User: A phenylalanine is the lone aromatic residue at this site on ribosomal protein uL10 from Onion yellows phytoplasma.

Target: MIKPQLSKKIDSVAVLQEKISTAKTVIVFEYASLPVSSFMQLRRELKKTSCEVKVYPKNIMQRAVTNAKQDDLVTFLKGAKALIISPQELLEPIKTIYNFAKKNKAVKIVSGIVEQKIVSLQEIKTLATLPSKEQMLALLAASMFAPLQHLAIGLNMLVQTKKQENPQQ

Starting minibinder: DDEEDEEILKIFFEIFLVMLRGEPPLPDDLEERINKISDEGDNKKIKKSLLKMLESVKSKDAEQLKAMKEAILQ

Backbone model:
Amino acid sequence: MIKPQLSKKIDSVAVLQEKISTAKTVIVFEYASLPVSSFMQLRRELKKTSCEVKVYPKNIMQRAVTNAKQDDLVTFLKGAKALIISPQELLEPIKTIYNFAKKNKAVKIVSGIVEQKIVSLQEIKTLATLPSKEQMLALLAASMFAPLQHLAIGLNMLVQTKKQENPQQ
Amino acid sequence: DDEEDEEILKIFFEIFLVMLRGEPPLPDDLEERINKISDEGDNKKIKKSLLKMLESVKSKDAEQLKAMKEAILQ
């Protein structure tokens, strides 16, 4: 006979595994020393786009991540970690946590999963700086993305215009 | 429509991720998926941009991809 505590852990792993396997974006972050009120503020912001943020027991997270075939993420789950899970939005949770972490030094983004591919902190930072969905479509329509150097060049062109208006700086 | 816009952004993300990592592989179906996008509104221009991005990545060897990654991450 399975003990009730073991049965509850198996159910929790299965629920989290399903959420990770179906999410467009999962983000892992450290939250140690973050006030409860600030954590609740983050939760409210994420809820606007149907994203959840939750702290899970380490063993539950590790088993769910392994069962979802994202084994390389396990090394990032040591210590006090929380998960953002976004079932519908790819970039919005990334932008939200990135901006939140800028205002709350207790929050440190660690890693994530985007479209079932594990992404590093550096990749998350780059994704967070991409324009909004509407601006991205407009830039593509204007042929300003062919190749990726042109994304950086497009932003640099804006800077160069400002330099010509004030060349002594 | 929103579903088509999401597909456009997903294709962009798949190409962009290769550029960020500086390594293949690209999904094999990207050109087909770009061509299935309707030609309505700005989509003809968007399709051209995506195809140019795709070709830029496909034409590069491993050292060229690493250089692209470094330029993006600056």
């Amino acid at each position: 006979m399975i003990k009730p505590q073991l049965s509850k852990k198996i159910d929790s792993v299965a629920v989290l595994q399903e959420k990770i396997s179906t999410a467009k974006t999962v983000i892992v972050f450290e939250y140690a020393s973050l006030p409860v009120s600030s954590f609740m503020q983050l939760r409210r912001e994420l809820k606007k786009t149907s994203c959840e943020v939750k702290v899970y027991p380490k063993n539950i997270m590790q088993r769910a991540v392994t069962n979802a075939k994202q084994d390389d993420l396990v090394t990032f789950l040591k210590g006090a970690k929380a998960l953002i899970i976004s079932p519908q939005e790819l970039l919005e949770p990334i932008k939200t946590i990135y901006n939140f972490a800028k205002k709350n030094k207790a929050v440190k983004i660690v890693s994530g999963i985007v479209e079932q591919k594990i992404v590093s902190l550096q990749e998350i930072k780059t994704l967070a700086t991409l324009p909004s969905k509407e601006q991205m479509l407009a830039l593509l329509a204007a042929s300003m993305f062919a190749p990726l150097q042109h994304l950086a060049i497009g932003l640099n062109m804006l800077v160069q215009t400002k330099k010509q208006e004030n060349p002594q700086q | 429509d929103d579903e088509e816009d999401e597909e456009i952004l997903k294709i962009f993300f798949e190409i962009f991720l290769v550029m960020l990592r500086g390594e293949p592989p690209l999904p094999d179906d990207l050109e087909e998926r770009i061509n299935k996008i309707s030609d309505e509104g700005d989509n003809k221009k968007i399709k051209k941009s995506l195809l140019k991005m795709l070709e830029s990545v496909k034409s590069k060897d491993a050292e060229q991809l690493k250089a692209m990654k470094e330029a993006i991450l600056q």

Advisor: Every structure here, and every verdict on binding, is computed rather than measured.

User: Binder Glu6, Leu17, Leu20 and Ser49 touch target Lys133, Lys117, Glu123 and Ser143, respectively. Do Glu6Lys, Leu17Ile, Leu20Met and Ser49Thr undermine what the design already does well?

Advisor: Yes, predicted binding falls sharply, with no reliable pose. Reversing the charge facing target Lys133 may contribute.

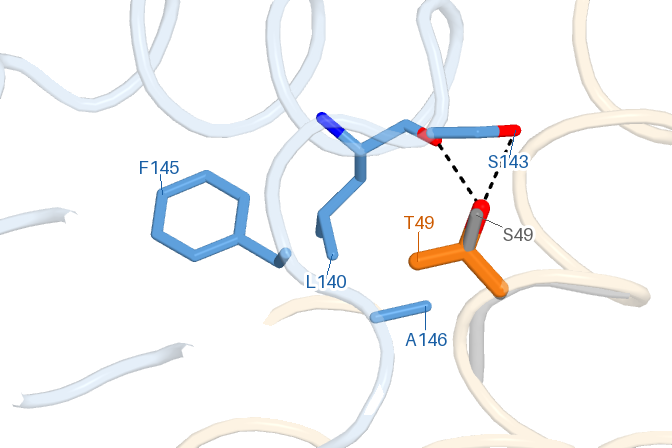
Ser49Thr, old side chain gray and new orange, with target Leu140 and Ser143 in blue. Only one of the repeated predictions is pictured each time, with dashes for its possible hydrogen bonds; the text goes by what most predictions agree on, which may be fewer bonds.

User: Binder Phe12 rests against target Met136 and Phe145. How would Phe12His fare alongside Glu6Leu and Leu17Ile?

Advisor: Likely far worse, with no dependable placement. Sacrificing both a salt bridge and a hydrophobic ring could explain it.

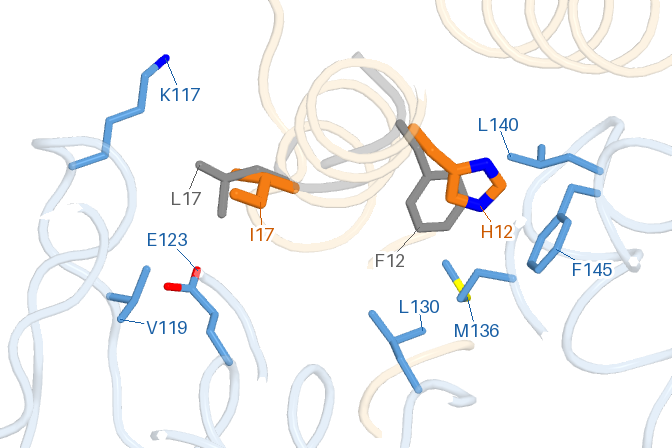
Phe12His and Leu17Ile overlaid on the earlier pose, near target Lys117, Met136 and Phe145.

User: Binder Ile8 and Ile72 meet target Leu137 and Leu148, while binder Lys10 and Lys52 touch little. Is binding better with Ile8Trp, Lys10Arg, Lys52Ile and Ile72Phe?

Advisor: No, it is predicted to be far worse. The pose is uncertain, so crowding by the larger rings is only a guess.

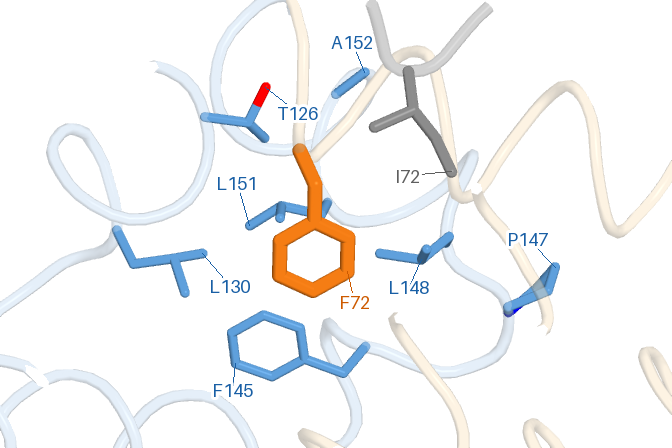
Ile72Phe overlaid on the earlier pose, near target Thr126 and Leu148.

User: Binder Phe13 contacts target Val114, Glu115 and Leu127. Would Phe13Ile bind any differently?

Advisor: Yes, more strongly in the prediction, making it the running best. Isoleucine meets target Leu91; a smaller, branched side chain probably fits this hydrophobic patch better.

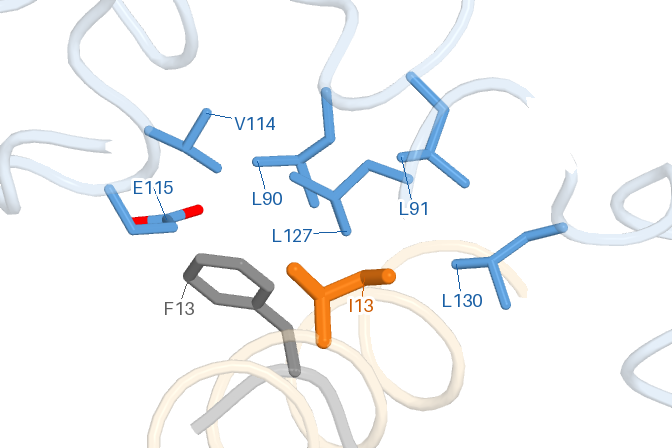
Phe13Ile among target Leu91, Val114 and Leu127.

User: Binder Leu9 touches target Lys133, binder Glu14 faces target Glu115, and binder Ser49 hydrogen-bonds to target Leu140's backbone. Do Leu9Met, Glu14Asn and Ser49Asn undermine the running best?

Advisor: No, they are predicted to build on it, and all carry forward. Met9 adds target Met136, Asn14 hydrogen-bonds to target Glu115 and Lys117, and Asn49 to target Ser143. Relieving repulsion between the glutamates plausibly helps.

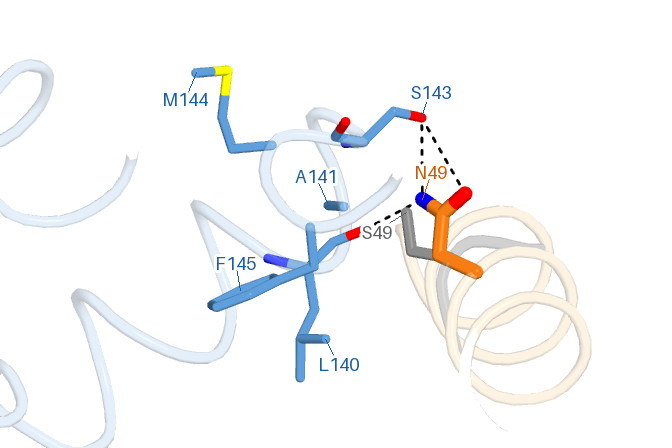
Ser49Asn beside target Leu140 and Ser143.

User: Binder Ser38 lies in a loop without steady target contact. How would Ser38Asp fare with the reversal Asn49Ser?

Advisor: Likely on par, so neither is kept. Asp38 stays unengaged, and Ser49 bonds to the same target residues as asparagine, suggesting either serves.

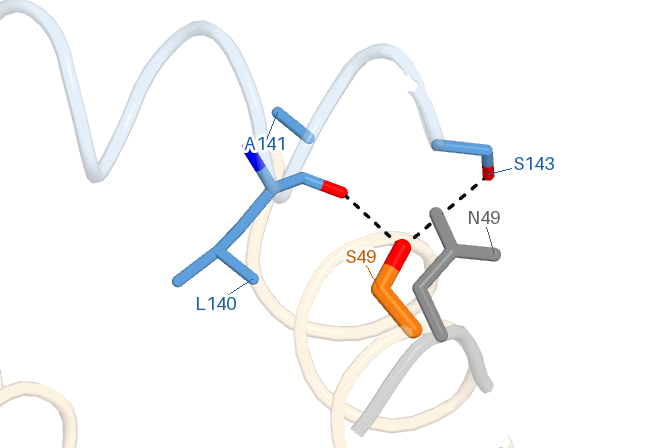
Asn49Ser beside target Leu140, Ala141 and Ser143.

User: Binder Ile46 sits against target Leu140 and Ala141. Is binding better with Ile46Asn?

Advisor: No, it is computed to be worse. Asparagine keeps both neighbours and hydrogen-bonds to target Ala141's backbone, but that probably cannot repay burying a polar group against hydrophobic residues.

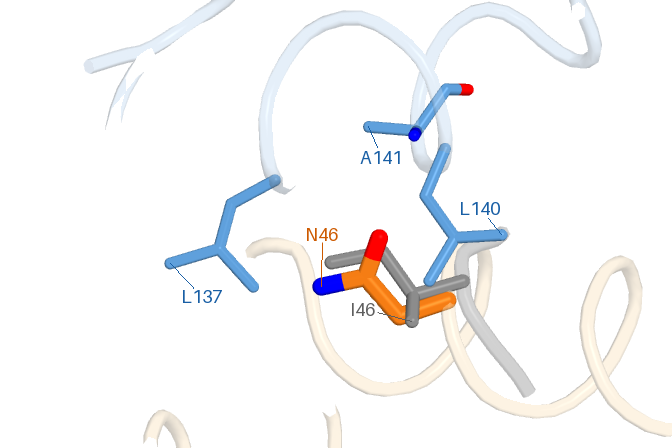
Ile46Asn against target Leu137, Leu140 and Ala141.

User: Binder Asn14 has its hydrogen bonds, while binder Leu50, Ile72 and Leu73 lie by target Leu140, Thr126 and Gln122, respectively. Would Asn14Asp, Leu50Arg, Ile72Met and Leu73Ile change binding?

Advisor: Yes, it is modelled as far weaker, without a trustworthy pose. An acid beside target Glu115 and a charge against target Leu140 are both suspects.

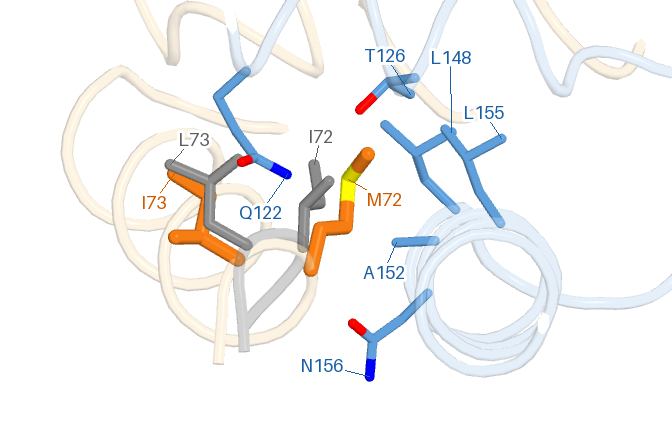
Ile72Met and Leu73Ile near target Gln122, Thr126 and Ala152.

User: Binder Met9 touches target Lys133 and Met136, and binder Ser56 touches target Leu148. Do Met9Leu, Asn14Pro and Ser56Asp undermine the running best?

Advisor: Yes, severely, by prediction. Leu9 loses target Met136, and neither Pro14 nor Asp56 holds a contact. Proline probably also disturbs the binder's first helix.

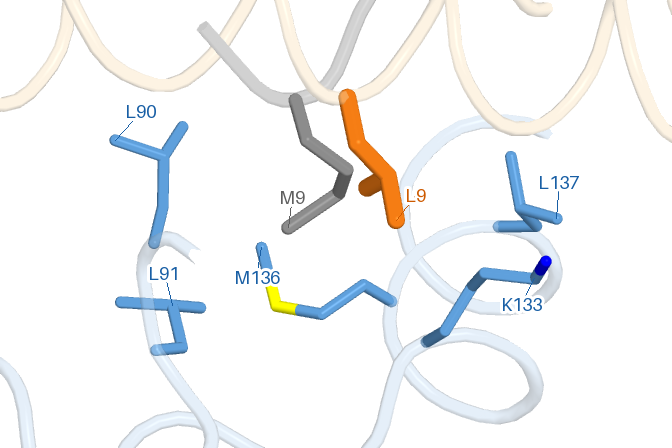
Met9Leu near target Lys133, Met136 and Leu137.

User: Binder Glu6 pairs with target Lys24 and Lys133; binder Ile8 and Leu50 meet target Leu137 and Leu140. How would Glu6Arg, Ile8Leu and Leu50Tyr fare?

Advisor: Likely worse. Leu8 and Tyr50 keep those neighbours, but Arg6 brings positive charge near target Lys133. That may outweigh binder Asp2's new salt bridge to the same lysine.

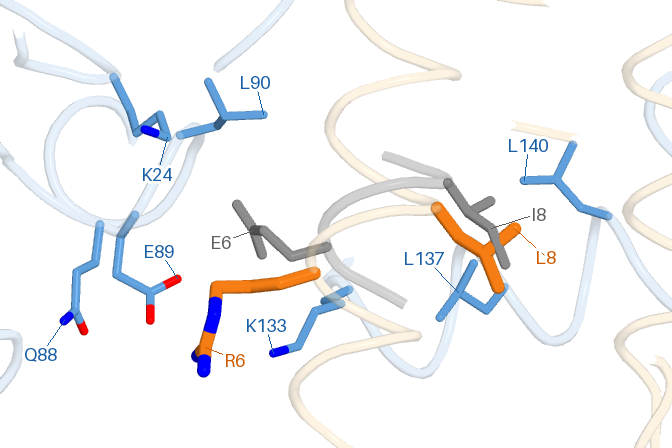
Glu6Arg and Ile8Leu near target Lys24, Lys133 and Leu137.

User: Binder Lys10 contacts target Lys24 and Glu115, and binder Val57 grazes target Leu148. Is binding better with Met9Leu, Lys10Asn, Asn14Thr and Val57Tyr?

Advisor: No, it is expected to be far worse. The binder shifts: Leu9 stays packed, Asn10 meets target Leu90, Tyr57 finds no partner, and Thr14 only brushes target Glu115. Losing Asn14's hydrogen bonds may matter.

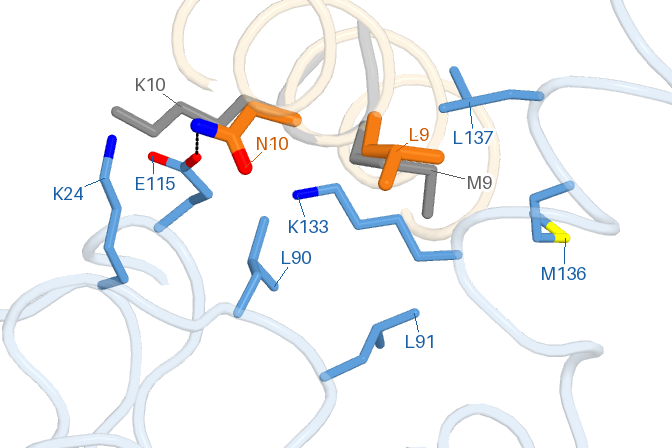
Met9Leu and Lys10Asn near target Leu90, Glu115 and Met136.

User: Binder Asp2 lacks a steady partner, and binder Leu20 lies against target Glu123 and Thr126. Would Asp2Glu with Leu20Ile bind any differently?

Advisor: Yes, more strongly as modelled, and both are kept. Glu2 skims target Lys133, Ile20 retains its neighbours, and binder Phe12 gains target Leu130. These small differences leave the cause unclear.

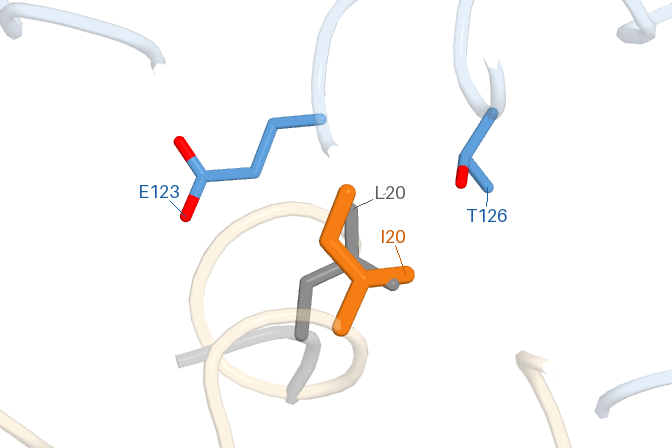
Leu20Ile beside target Glu123 and Thr126.

User: Binder Lys10 remains by target Lys24 and Glu115, while binder Ser56 is now unengaged. Do Lys10Arg and Ser56Asp undermine the running best?

Advisor: No, predicted binding keeps pace, though neither is adopted. Arg10 leans on target Lys24 and Leu90, and Asp56 on target Leu148. This suggests Asp56 is not the main problem in the proline step.

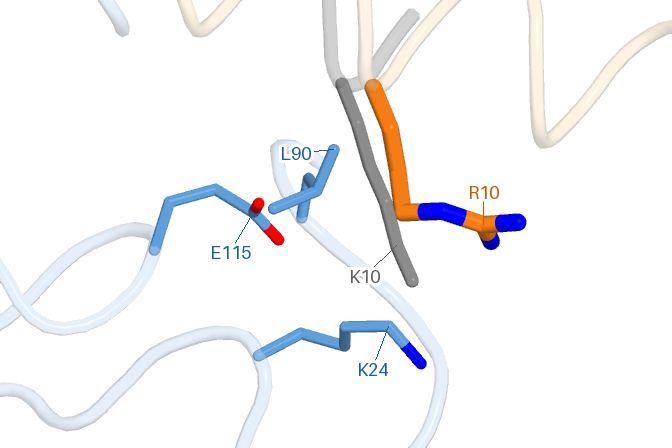
Lys10Arg among target Lys24, Leu90 and Glu115.

User: Binder Asp42 touches target Ala141; binder Glu23 and Gln64 have no lasting contacts. How would Lys10Arg fare with Glu23Lys, Asp42Met and Gln64Glu?

Advisor: Likely better, and all carry forward. Arg10 now forms a salt bridge with target Glu115, while Lys23 and Glu64 remain unengaged. Met42 may suit nonpolar target Ala141 better than an acid does, but no replacement is isolated.

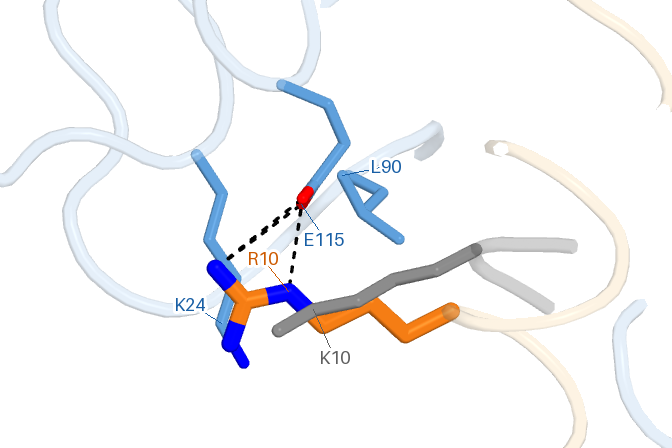
Lys10Arg with target Lys24, Leu90 and Glu115.

User: Binder Ile13 contacts target Leu90 and Leu91, binder Leu17 contacts target Val114 and Glu115, and binder Lys69 grazes target Glu123. Is binding better with Ile13Met, Leu17Phe and Lys69Tyr?

Advisor: No, the prediction is far worse. Met13 reaches target Leu127, Phe17 reaches target Val119, and Tyr69 hydrogen-bonds to target Thr126, but the pose moves. The added bulk may displace the first helix.

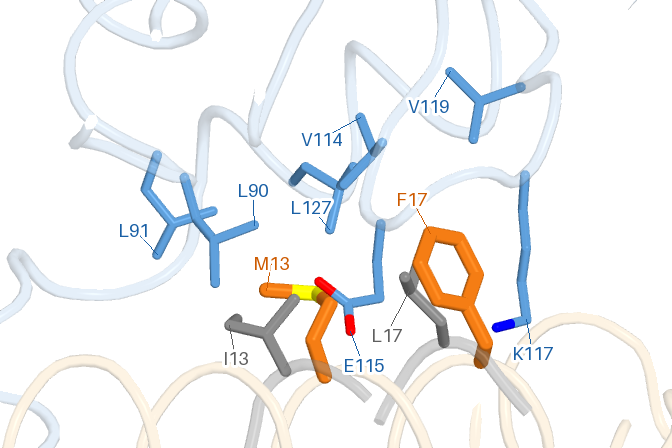
Leu17Phe and Ile13Met near target Leu91, Val114, Val119 and Leu127.

User: Which design is best overall?

Advisor: The one carrying Asp2Glu, Leu9Met, Lys10Arg, Phe13Ile, Glu14Asn, Leu20Ile, Glu23Lys, Asp42Met, Ser49Asn and Gln64Glu, predicted to bind far better than the start: DEEEDEEIMRIFINIFLVMIRGKPPLPDDLEERINKISDEGMNKKIKKNLLKMLESVKSKDAEELKAMKEAILQ

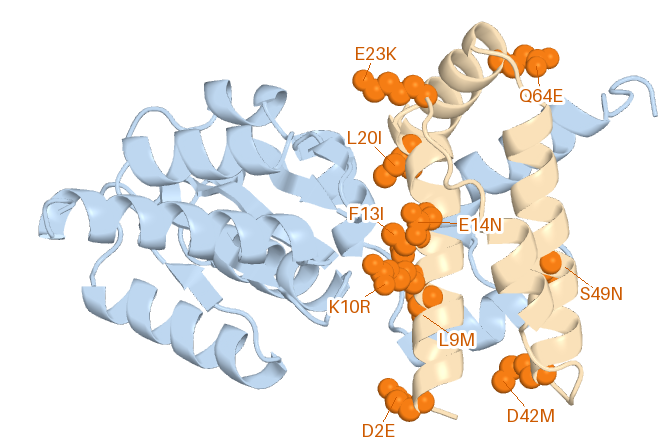
The final complex, target pale blue and binder pale orange, with changed side chains as orange spheres.

User: What does this target want from a binder?

Advisor: The predictions favor hydrophobic faces on two helices. On the binder's first helix, Ile8, Met9 and Phe12 cover target Met136, Leu137 and Leu140, while binder Phe16, Leu17 and Ile20 cover target Val114, Leu127 and Leu130. At binder position 13, facing target Leu90 and Leu91, isoleucine beats phenylalanine. On the third helix, position 46 prefers isoleucine to asparagine against target Leu140 and Ala141, and binder Met53 meets target Phe145. Only the preferences at 13 and 46 rest on single replacements.

Around that core, the predictions favor an acid at binder position 6 for target Lys133, asparagine at 14 for target Glu115 and Lys117, and a small hydrogen-bonding residue at 49, with arginine at 10 and methionine at 42 possibly helping. They argue against polarity at 46 and, more tentatively, against positive charge at 6, acid or proline at 14, and extra bulk at 13 and 17.